The target is a glutathione S-transferase domain-containing protein from Actinomycetes, or possibly one domain of it. Its site combines a largely nonpolar helical surface with loops that carry prolines and aspartates.

Target sequence: MILHFCPRADWEAALETGTYRAPSLDTQGFIHCSTPAQVAIPANVLVRGRTDILLLILDEEKLPEPIVWEDGDPPDPGGMQFPHLYAPIPVAAVTATREWLPEPDGSFREPTDLPA

Starting minibinder, 72 residues: RRRSRRQRRRLAEVKRLLRGVTFEEQAEVVEFMLDRGAVEIAGDAWSFVPGVDLAALDATPEYLEEFLAAKR

Predicted starting complex, target first:
């Protein structure tokens, strides 16, 4: 299962255009994605304490490019790789969204109520 | 010019420092740099503020190492 987190407002804008473009697509050439087990790692770096975060659940078969598994930046000393998408995400490729709230201390934990 | 090359070299040193830390430590360093105005976050990524002078913001690799040491 491949996830992407974003602010609710960015998802709502994507619904109007039919396509979601994360800022990293323009600045780095790819969109950062995660598995459920990984997604709290970047969220705790990037969006700690935010209450407006959605998880986008992706159908890989509907993506315009295949997922590429690469090192993060910085690379994990343990060799953990992350899914990267070198294309925008069509809204039609998002099978579900979930609100994702931090704990009282602002930290995110692994999401547990994702679709089967 | 010389400052520009020096600043780019210091940014690379911060990136190298981050390669040797845990995910929790990375989150703490990014938060520290964000609070000092050295980095910015745009959705799913962070980057150095364009033209940033790490020394002027007390966000040099040496300060970051001291910050981490004080936390440990």
């Amino acid at each position: 299962m491949i996830l992407h987190f974003c602010p609710r407002a960015d998802w709502e804008a994507a619904l109007e255009t039919g396509t979601y473009r994360a800022p990293s697509l323009d600045t780095q050439g790819f969109i950062h994605c995660s598995t459920p087990a990984q997604v709290a790692i970047p969220a705790n770096v990037l969006v700690r304490g935010r209450t407006d975060i959605l998880l986008l659940i992706l159908d890989e078969e509907k993506l315009p490019e295949p997922i590429v598994w690469e090192d993060g930046d910085p690379p994990d000393p343990g060799g953990m790789q992350f899914p990267h998408l070198y294309a925008p995400i069509p809204v039609a490729a998002v099978t579900a969204t979930r609100e994702w709230l931090p704990e009282p201390d602002g930290s995110f934990r692994e999401p547990t109520d994702l679709p089967a | 010019r010389r400052r520009s090359r020096r600043q780019r070299r210091r940014l690379a040193e911060v990136k190298r420092l981050l390669r040797g830390v845990t995910f929790e430590e990375q989150a703490e360093v990014v938060e520290f740099m964000l609070d000092r105005g050295a980095v910015e976050i745009a959705g799913d990524a962070w980057s150095f503020v364009p033209g940033v002078d790490l020394a002027a913001l007390d966000a040099t690799p040496e300060y970051l190492e001291e910050f981490l040491a004080a936390k440990r």

All structures and binding outcomes here come from computation, not measurement.

At the start, the binder's first helix lies against the target loop at D73 to P75. Its second helix reaches that loop as well as target I41, V45 and R48, while a hairpin of two strands meets target L46 and the region around S24. Each mutant is compared with the baseline, the best design so far.

## Mutant 1

Q: What does A27P do in the binder's second helix?

A: Predicted binding is much weaker. A27 rests against target V45, whereas the proline mutant cannot be placed reliably. Proline lacks a backbone NH and can distort a helix, which may be costly in this particular sequence.

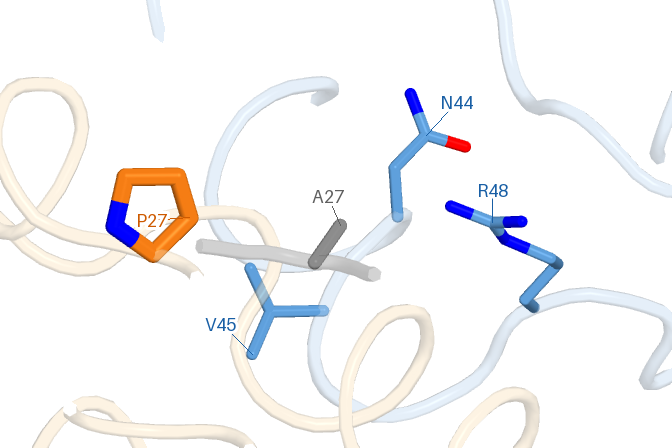
A27P is overlaid on the baseline pose near target N44, V45 and R48, with the old side chain gray, the new one orange and target residues blue. These views use one predicted model apiece and draw its polar contacts as dashes; the description keeps to bonds found in a majority of the models.

## Mutant 2

Q: How does D44M in the hairpin loop fare?

A: It greatly weakens predicted binding. D44 touches target H4 and H32 and hydrogen bonds to S24 and the backbones of S24 and H32. Methionine cannot reproduce those bonds, a likely reason that no dependable pose emerges.

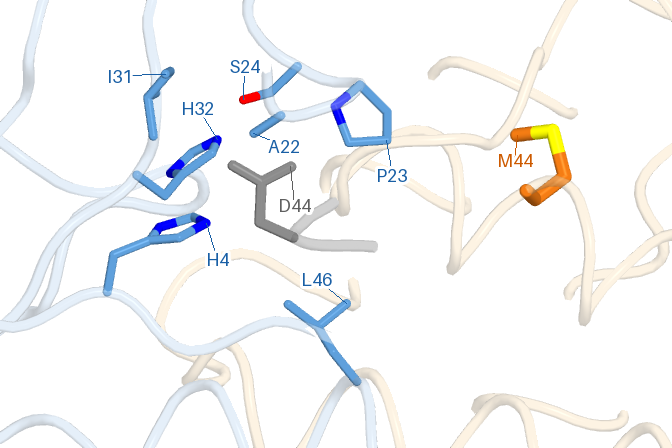
D44M is laid onto the baseline pose near target H4, S24 and H32.

## Mutant 3

Q: What happens with A27P and V30F in the second helix, plus A45S in the second strand?

A: Binding is predicted to be far weaker. In the baseline, A27 and V30 lean on target V45, and A45 grazes target S24, Q28, H32 and L46. The mutant's placement is uncertain. A27P alone is already damaging, so little can be said about the other two.

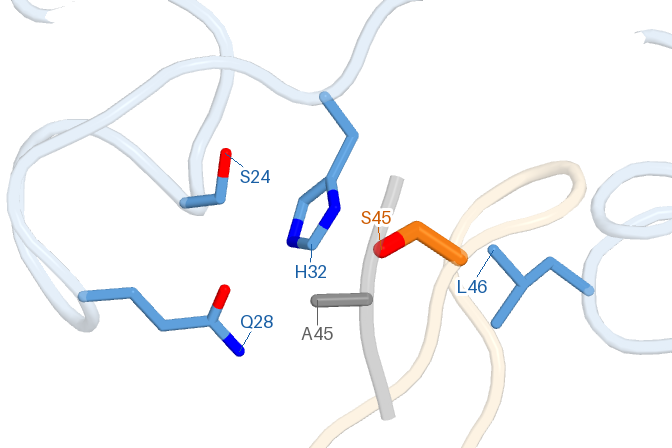
A45S is superimposed on the baseline pose beside target S24, Q28, H32 and L46.

## Mutant 4

Q: What follows from L18Y in the first helix, with I41Y and W46L in the strands?

A: The result is much weaker predicted binding. Binder L18 originally meets target P74, while binder I41 and W46 both meet target L46. Resizing these side chains may spoil the nonpolar fit, but there is no reliable pose, and no single mutation can be blamed.

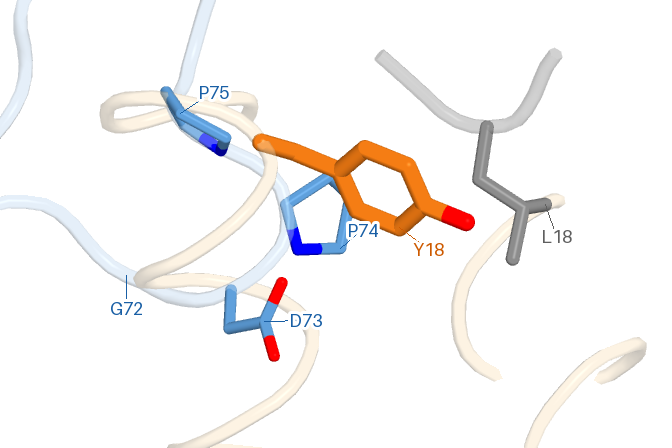
L18Y is overlaid on the baseline pose by target G72, D73, P74 and P75.

## Mutant 5

Q: What is the effect of A55S in the third helix?

A: Predicted binding is essentially unchanged, and the baseline keeps alanine. Neither residue contacts the target consistently, so the added hydroxyl probably has little bearing on the interface.

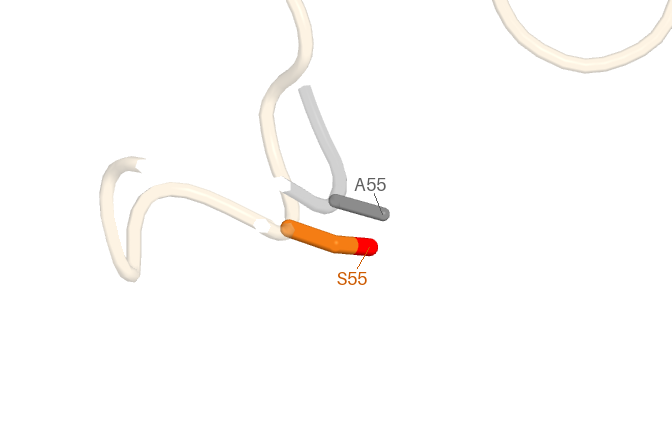
A55S is shown with no target residue near enough to draw.

## Mutant 6

Q: How does the design respond to G43M in the hairpin loop?

A: Predicted binding becomes far weaker. G43 only brushes target F5, P23, L46 and V47, yet the mutant has no convincing placement. The turn may need glycine's backbone freedom, or it may lack room for methionine.

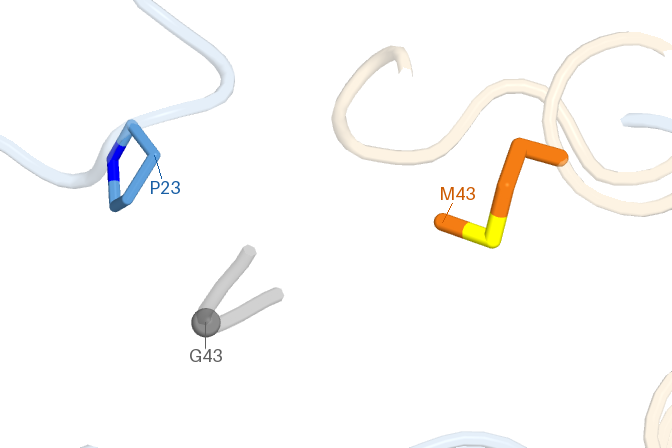
G43M is laid onto the baseline pose next to target P23.

## Mutant 7

Q: What do V30W, I41W and D44W do across the second helix and hairpin?

A: Together they make predicted binding much weaker. Binder V30 and I41 normally touch target V45 and L46 respectively, and binder D44 bonds to target S24 and H32. Crowding and loss of the carboxylate could each explain why no trustworthy pose is found.

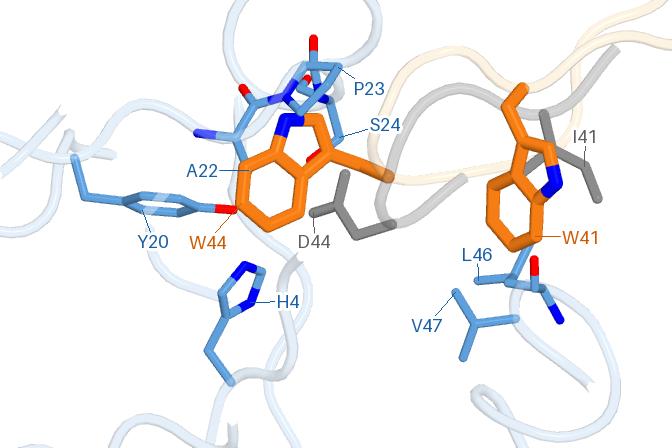
D44W and I41W are overlaid on the baseline pose near target H4, P23, S24 and L46.

## Mutant 8

Q: What does V30F do by itself in the second helix?

A: Predicted binding is weaker, so the starting design remains the baseline. F30 keeps the contact with target V45 and adds P74. Binder A45 gains contact with target S24, and binder W46 bonds to the backbone of target D73. However, the salt bridges from binder K15 and E31 to target D73 and R48 disappear, as does the contact of binder A27 with target V45. The ring seems to shift this interface at a net cost.

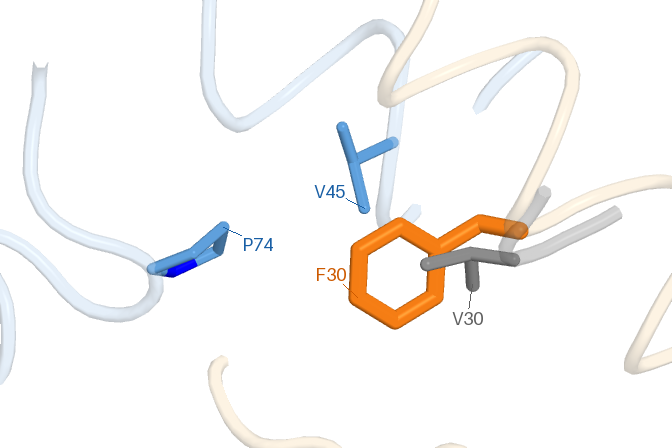
V30F is shown with target V45 and P74.

## Mutant 9

Q: How does Q26L in the second helix compare?

A: It gives stronger predicted binding and becomes the baseline. Q26 lies against target P74, while L26 reaches both P74 and V45. A nonpolar side chain plausibly suits the space between these two residues better than an amide does.

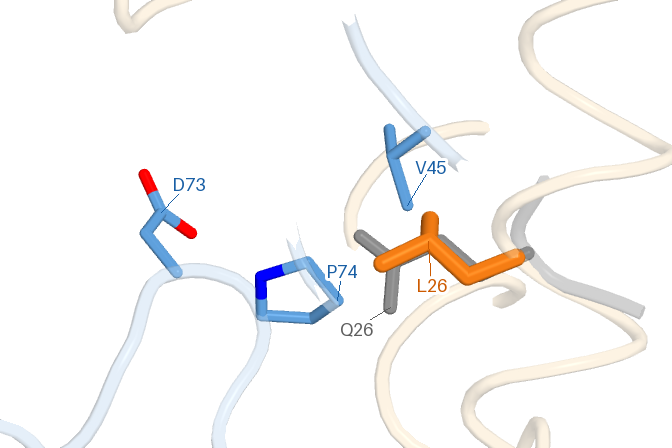
Q26L is shown beside target V45, D73 and P74.

## Mutant 10

Q: What comes of L26Q and A27P in the second helix, with P61Y in the third?

A: Predicted binding is stronger, and all three mutations pass into the baseline. The restored Q26 only skims target V45, but P27 spreads over target I41, N44 and V45, where alanine met only V45. Binder F23 gains target Q38 and P42, and trades packing against target D76 for a hydrogen bond from its own backbone. Binder E31 loses its salt bridge to target R48, and binder A42 leaves target P23.

This sequence differs from mutant 1 only by P61Y, yet neither P61 nor Y61 touches the target steadily. The contacts do not explain why that difference matters so much.

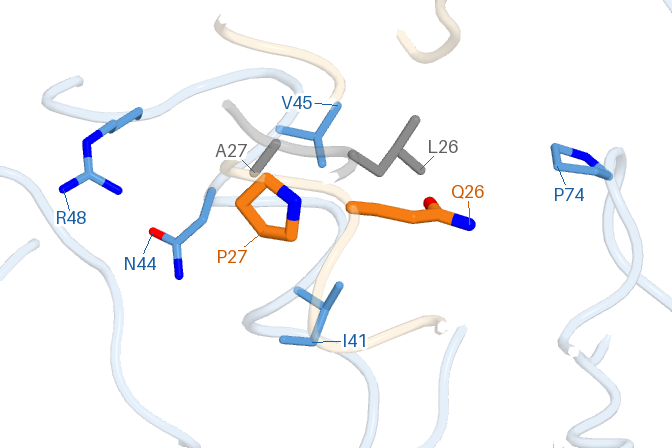
A27P and L26Q are shown with target I41, N44, V45, R48 and P74.

## Mutant 11

Q: What happens with R19H in the first helix, L34R in the second and A42V in the first strand?

A: This combination is predicted to bind far more weakly. Binder R19 grazes target P74, P75 and P77, binder L34 grazes target V45, and binder A42 has no lasting contact. These slight contacts do not explain why the mutant lacks a clear pose. An effect on the binder's own fold is possible.

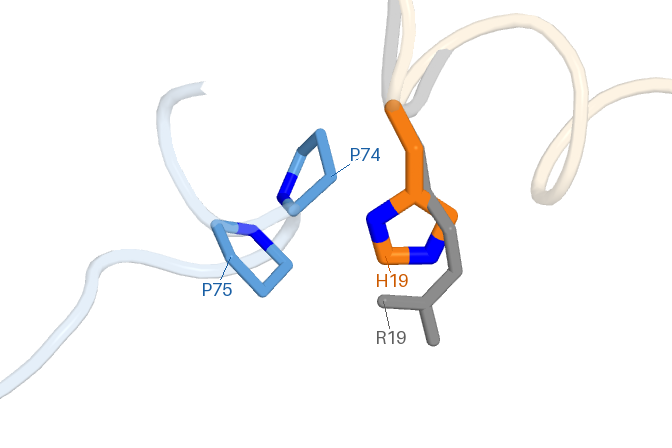
R19H is superimposed on the baseline pose near target P74 and P75.

## Mutant 12

Q: What does P27A, a return to alanine in the second helix, do?

A: Predicted binding weakens, so proline stays. A27 keeps target N44 but loses target I41 and V45, although binder T22 picks up target P77. This single mutation shows that proline contributes in the present baseline, probably by fitting its ring against the target helix.

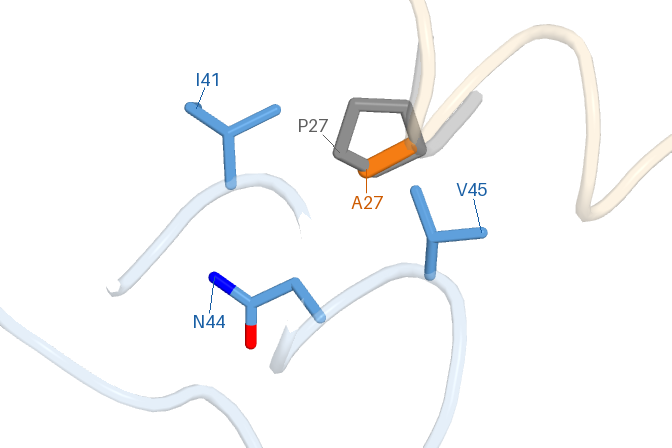
P27A is shown against target I41, N44 and V45.

## Mutant 13

Q: How do F23N, Q26L and L34R, all in the second helix, fare together?

A: They leave predicted binding much weaker. N23 touches target I41 and bonds to D76, but gives up phenylalanine's contacts with target Q38, P42, M80 and F82. L26 again spans target V45 and P74, R34 has no steady partner, and several contacts shift elsewhere. Losing the aromatic ring is a plausible cause, though this mutant does not isolate it.

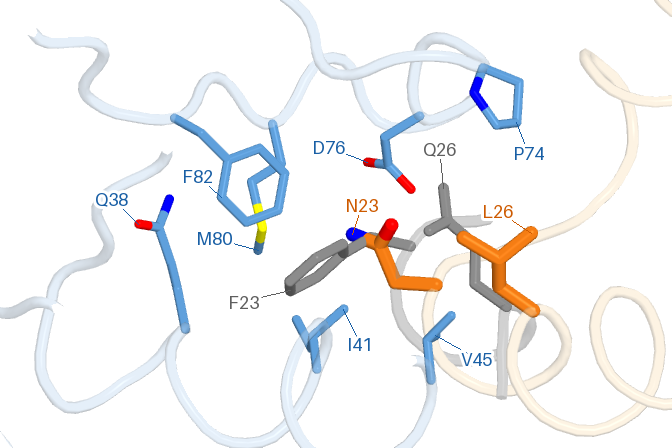
F23N and Q26L are shown among target Q38, I41, V45, P74, D76, M80 and F82.

## Mutant 14

Q: What is the effect of P27E in the second helix?

A: Binding is predicted to be weaker. E27 retains target N44 and forms a salt bridge with target R48, but loses target I41 and V45, just as alanine does. The charge pair apparently cannot make up for that nonpolar contact.

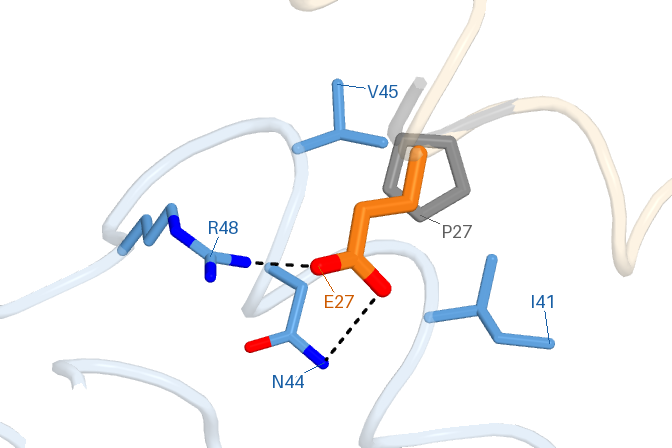
P27E is shown with target I41, N44, V45 and R48.

## Mutant 15

Q: How does F23E in the second helix compare?

A: Predicted binding is far weaker. E23 keeps its backbone hydrogen bond to target D76 and touches target I41, D76, M80 and F82, but loses Q38 and P42. Binder P27 also loses target I41. A carboxylate is probably ill suited to a mostly nonpolar pocket beside an aspartate.

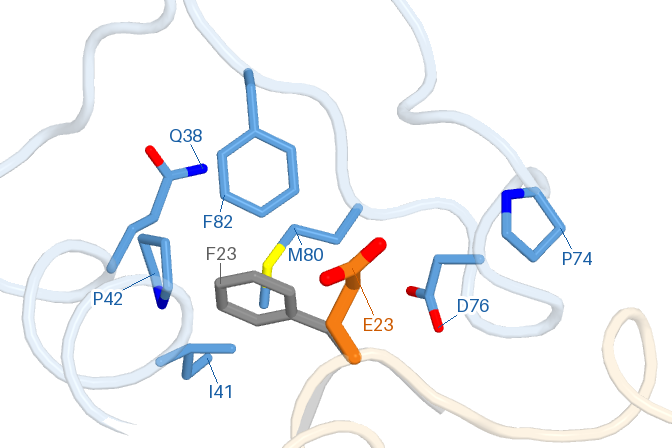
F23E is shown among target Q38, I41, P42, D76, M80 and F82.

## Mutant 16

Q: What does V30F do in the second helix of the current baseline?

A: It strengthens predicted binding and is carried forward. Like valine, F30 sits against target V45, and no contacts change elsewhere. The larger ring may cover V45 more fully, though the contacts alone do not explain the gain. Unlike in mutant 8, P27 and Y61 are present and may let the ring fit without disruption.

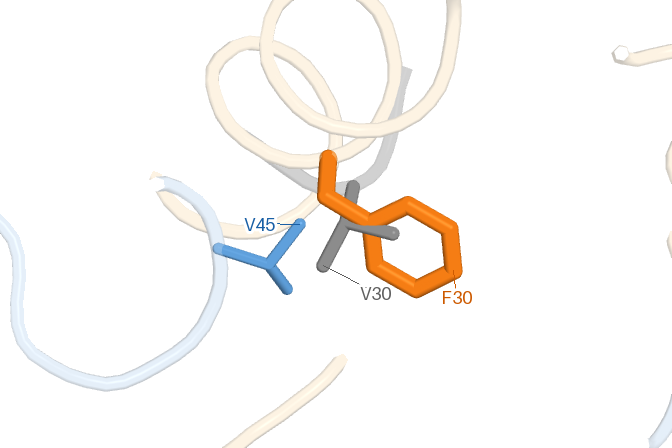
V30F is shown next to target V45.

## Mutant 17

Q: What follows from V21Y in the loop before the second helix, with I41W and D44Y in the hairpin?

A: Predicted binding is much weaker, and the baseline stands. Binder V21 skims target P77, binder I41 rests on target L46, and binder D44 bonds to target S24. The mutant cannot be positioned reliably, perhaps because the large rings crowd the site and the aspartate's bonds are gone.

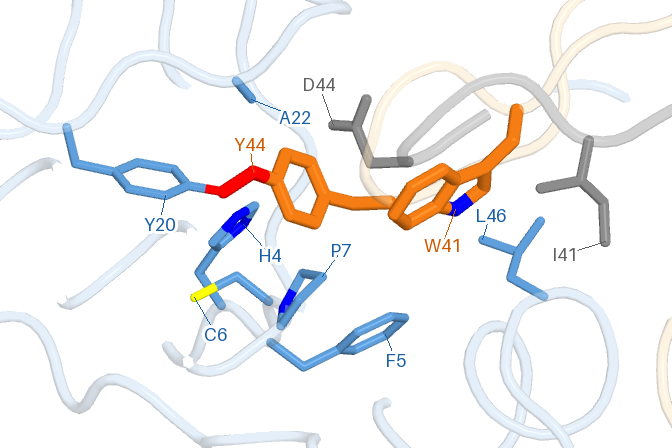
D44Y and I41W are overlaid on the baseline pose near target H4, Y20, A22 and L46.

## The final design

The best design overall is mutant 16, which differs from the start by A27P, V30F and P61Y. Its predicted binding is much stronger than the starting design's, and its interface is modelled with confidence.

Final sequence: RRRSRRQRRRLAEVKRLLRGVTFEEQPEVFEFMLDRGAVEIAGDAWSFVPGVDLAALDATYEYLEEFLAAKR

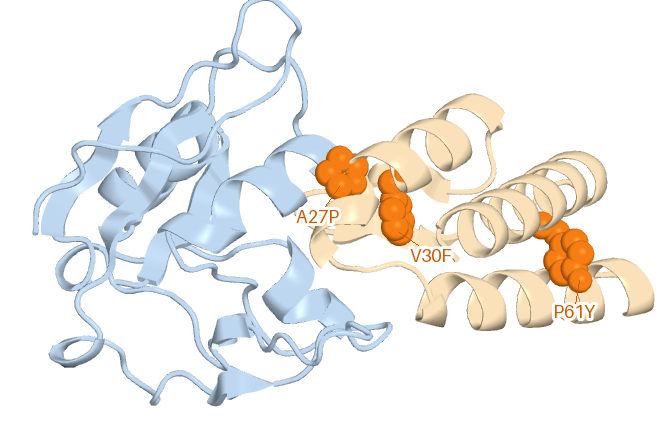
The final complex shows the target in pale blue and the binder in pale orange, with the side chains changed by A27P, V30F and P61Y as orange spheres.

## What this target wants

The predictions favor nonpolar side chains along the binder's second helix. Position 23 suits phenylalanine, which fits among target Q38, I41, P42, M80 and F82. At position 27, proline covers target I41, N44 and V45, and at position 30, phenylalanine meets V45. These last two depend on context: each weakens predicted binding when added alone to the start, and helps in designs carrying Y61. Leucine at position 26 helps the starting design but is not tested alone later.

In the hairpin, the predictions favor keeping binder I41 against target L46, glycine at position 43, and aspartate at position 44 to hydrogen bond with target S24. The case for binder I41 is less direct, since it changes only alongside other residues.

They disfavor a carboxylate at binder position 23, trading the nonpolar contacts at position 27 for a salt bridge, and bulky replacements in the hairpin loop. Binder E24 remains close to the like charge of target D76, and whether removing that charge would strengthen predicted binding is untested.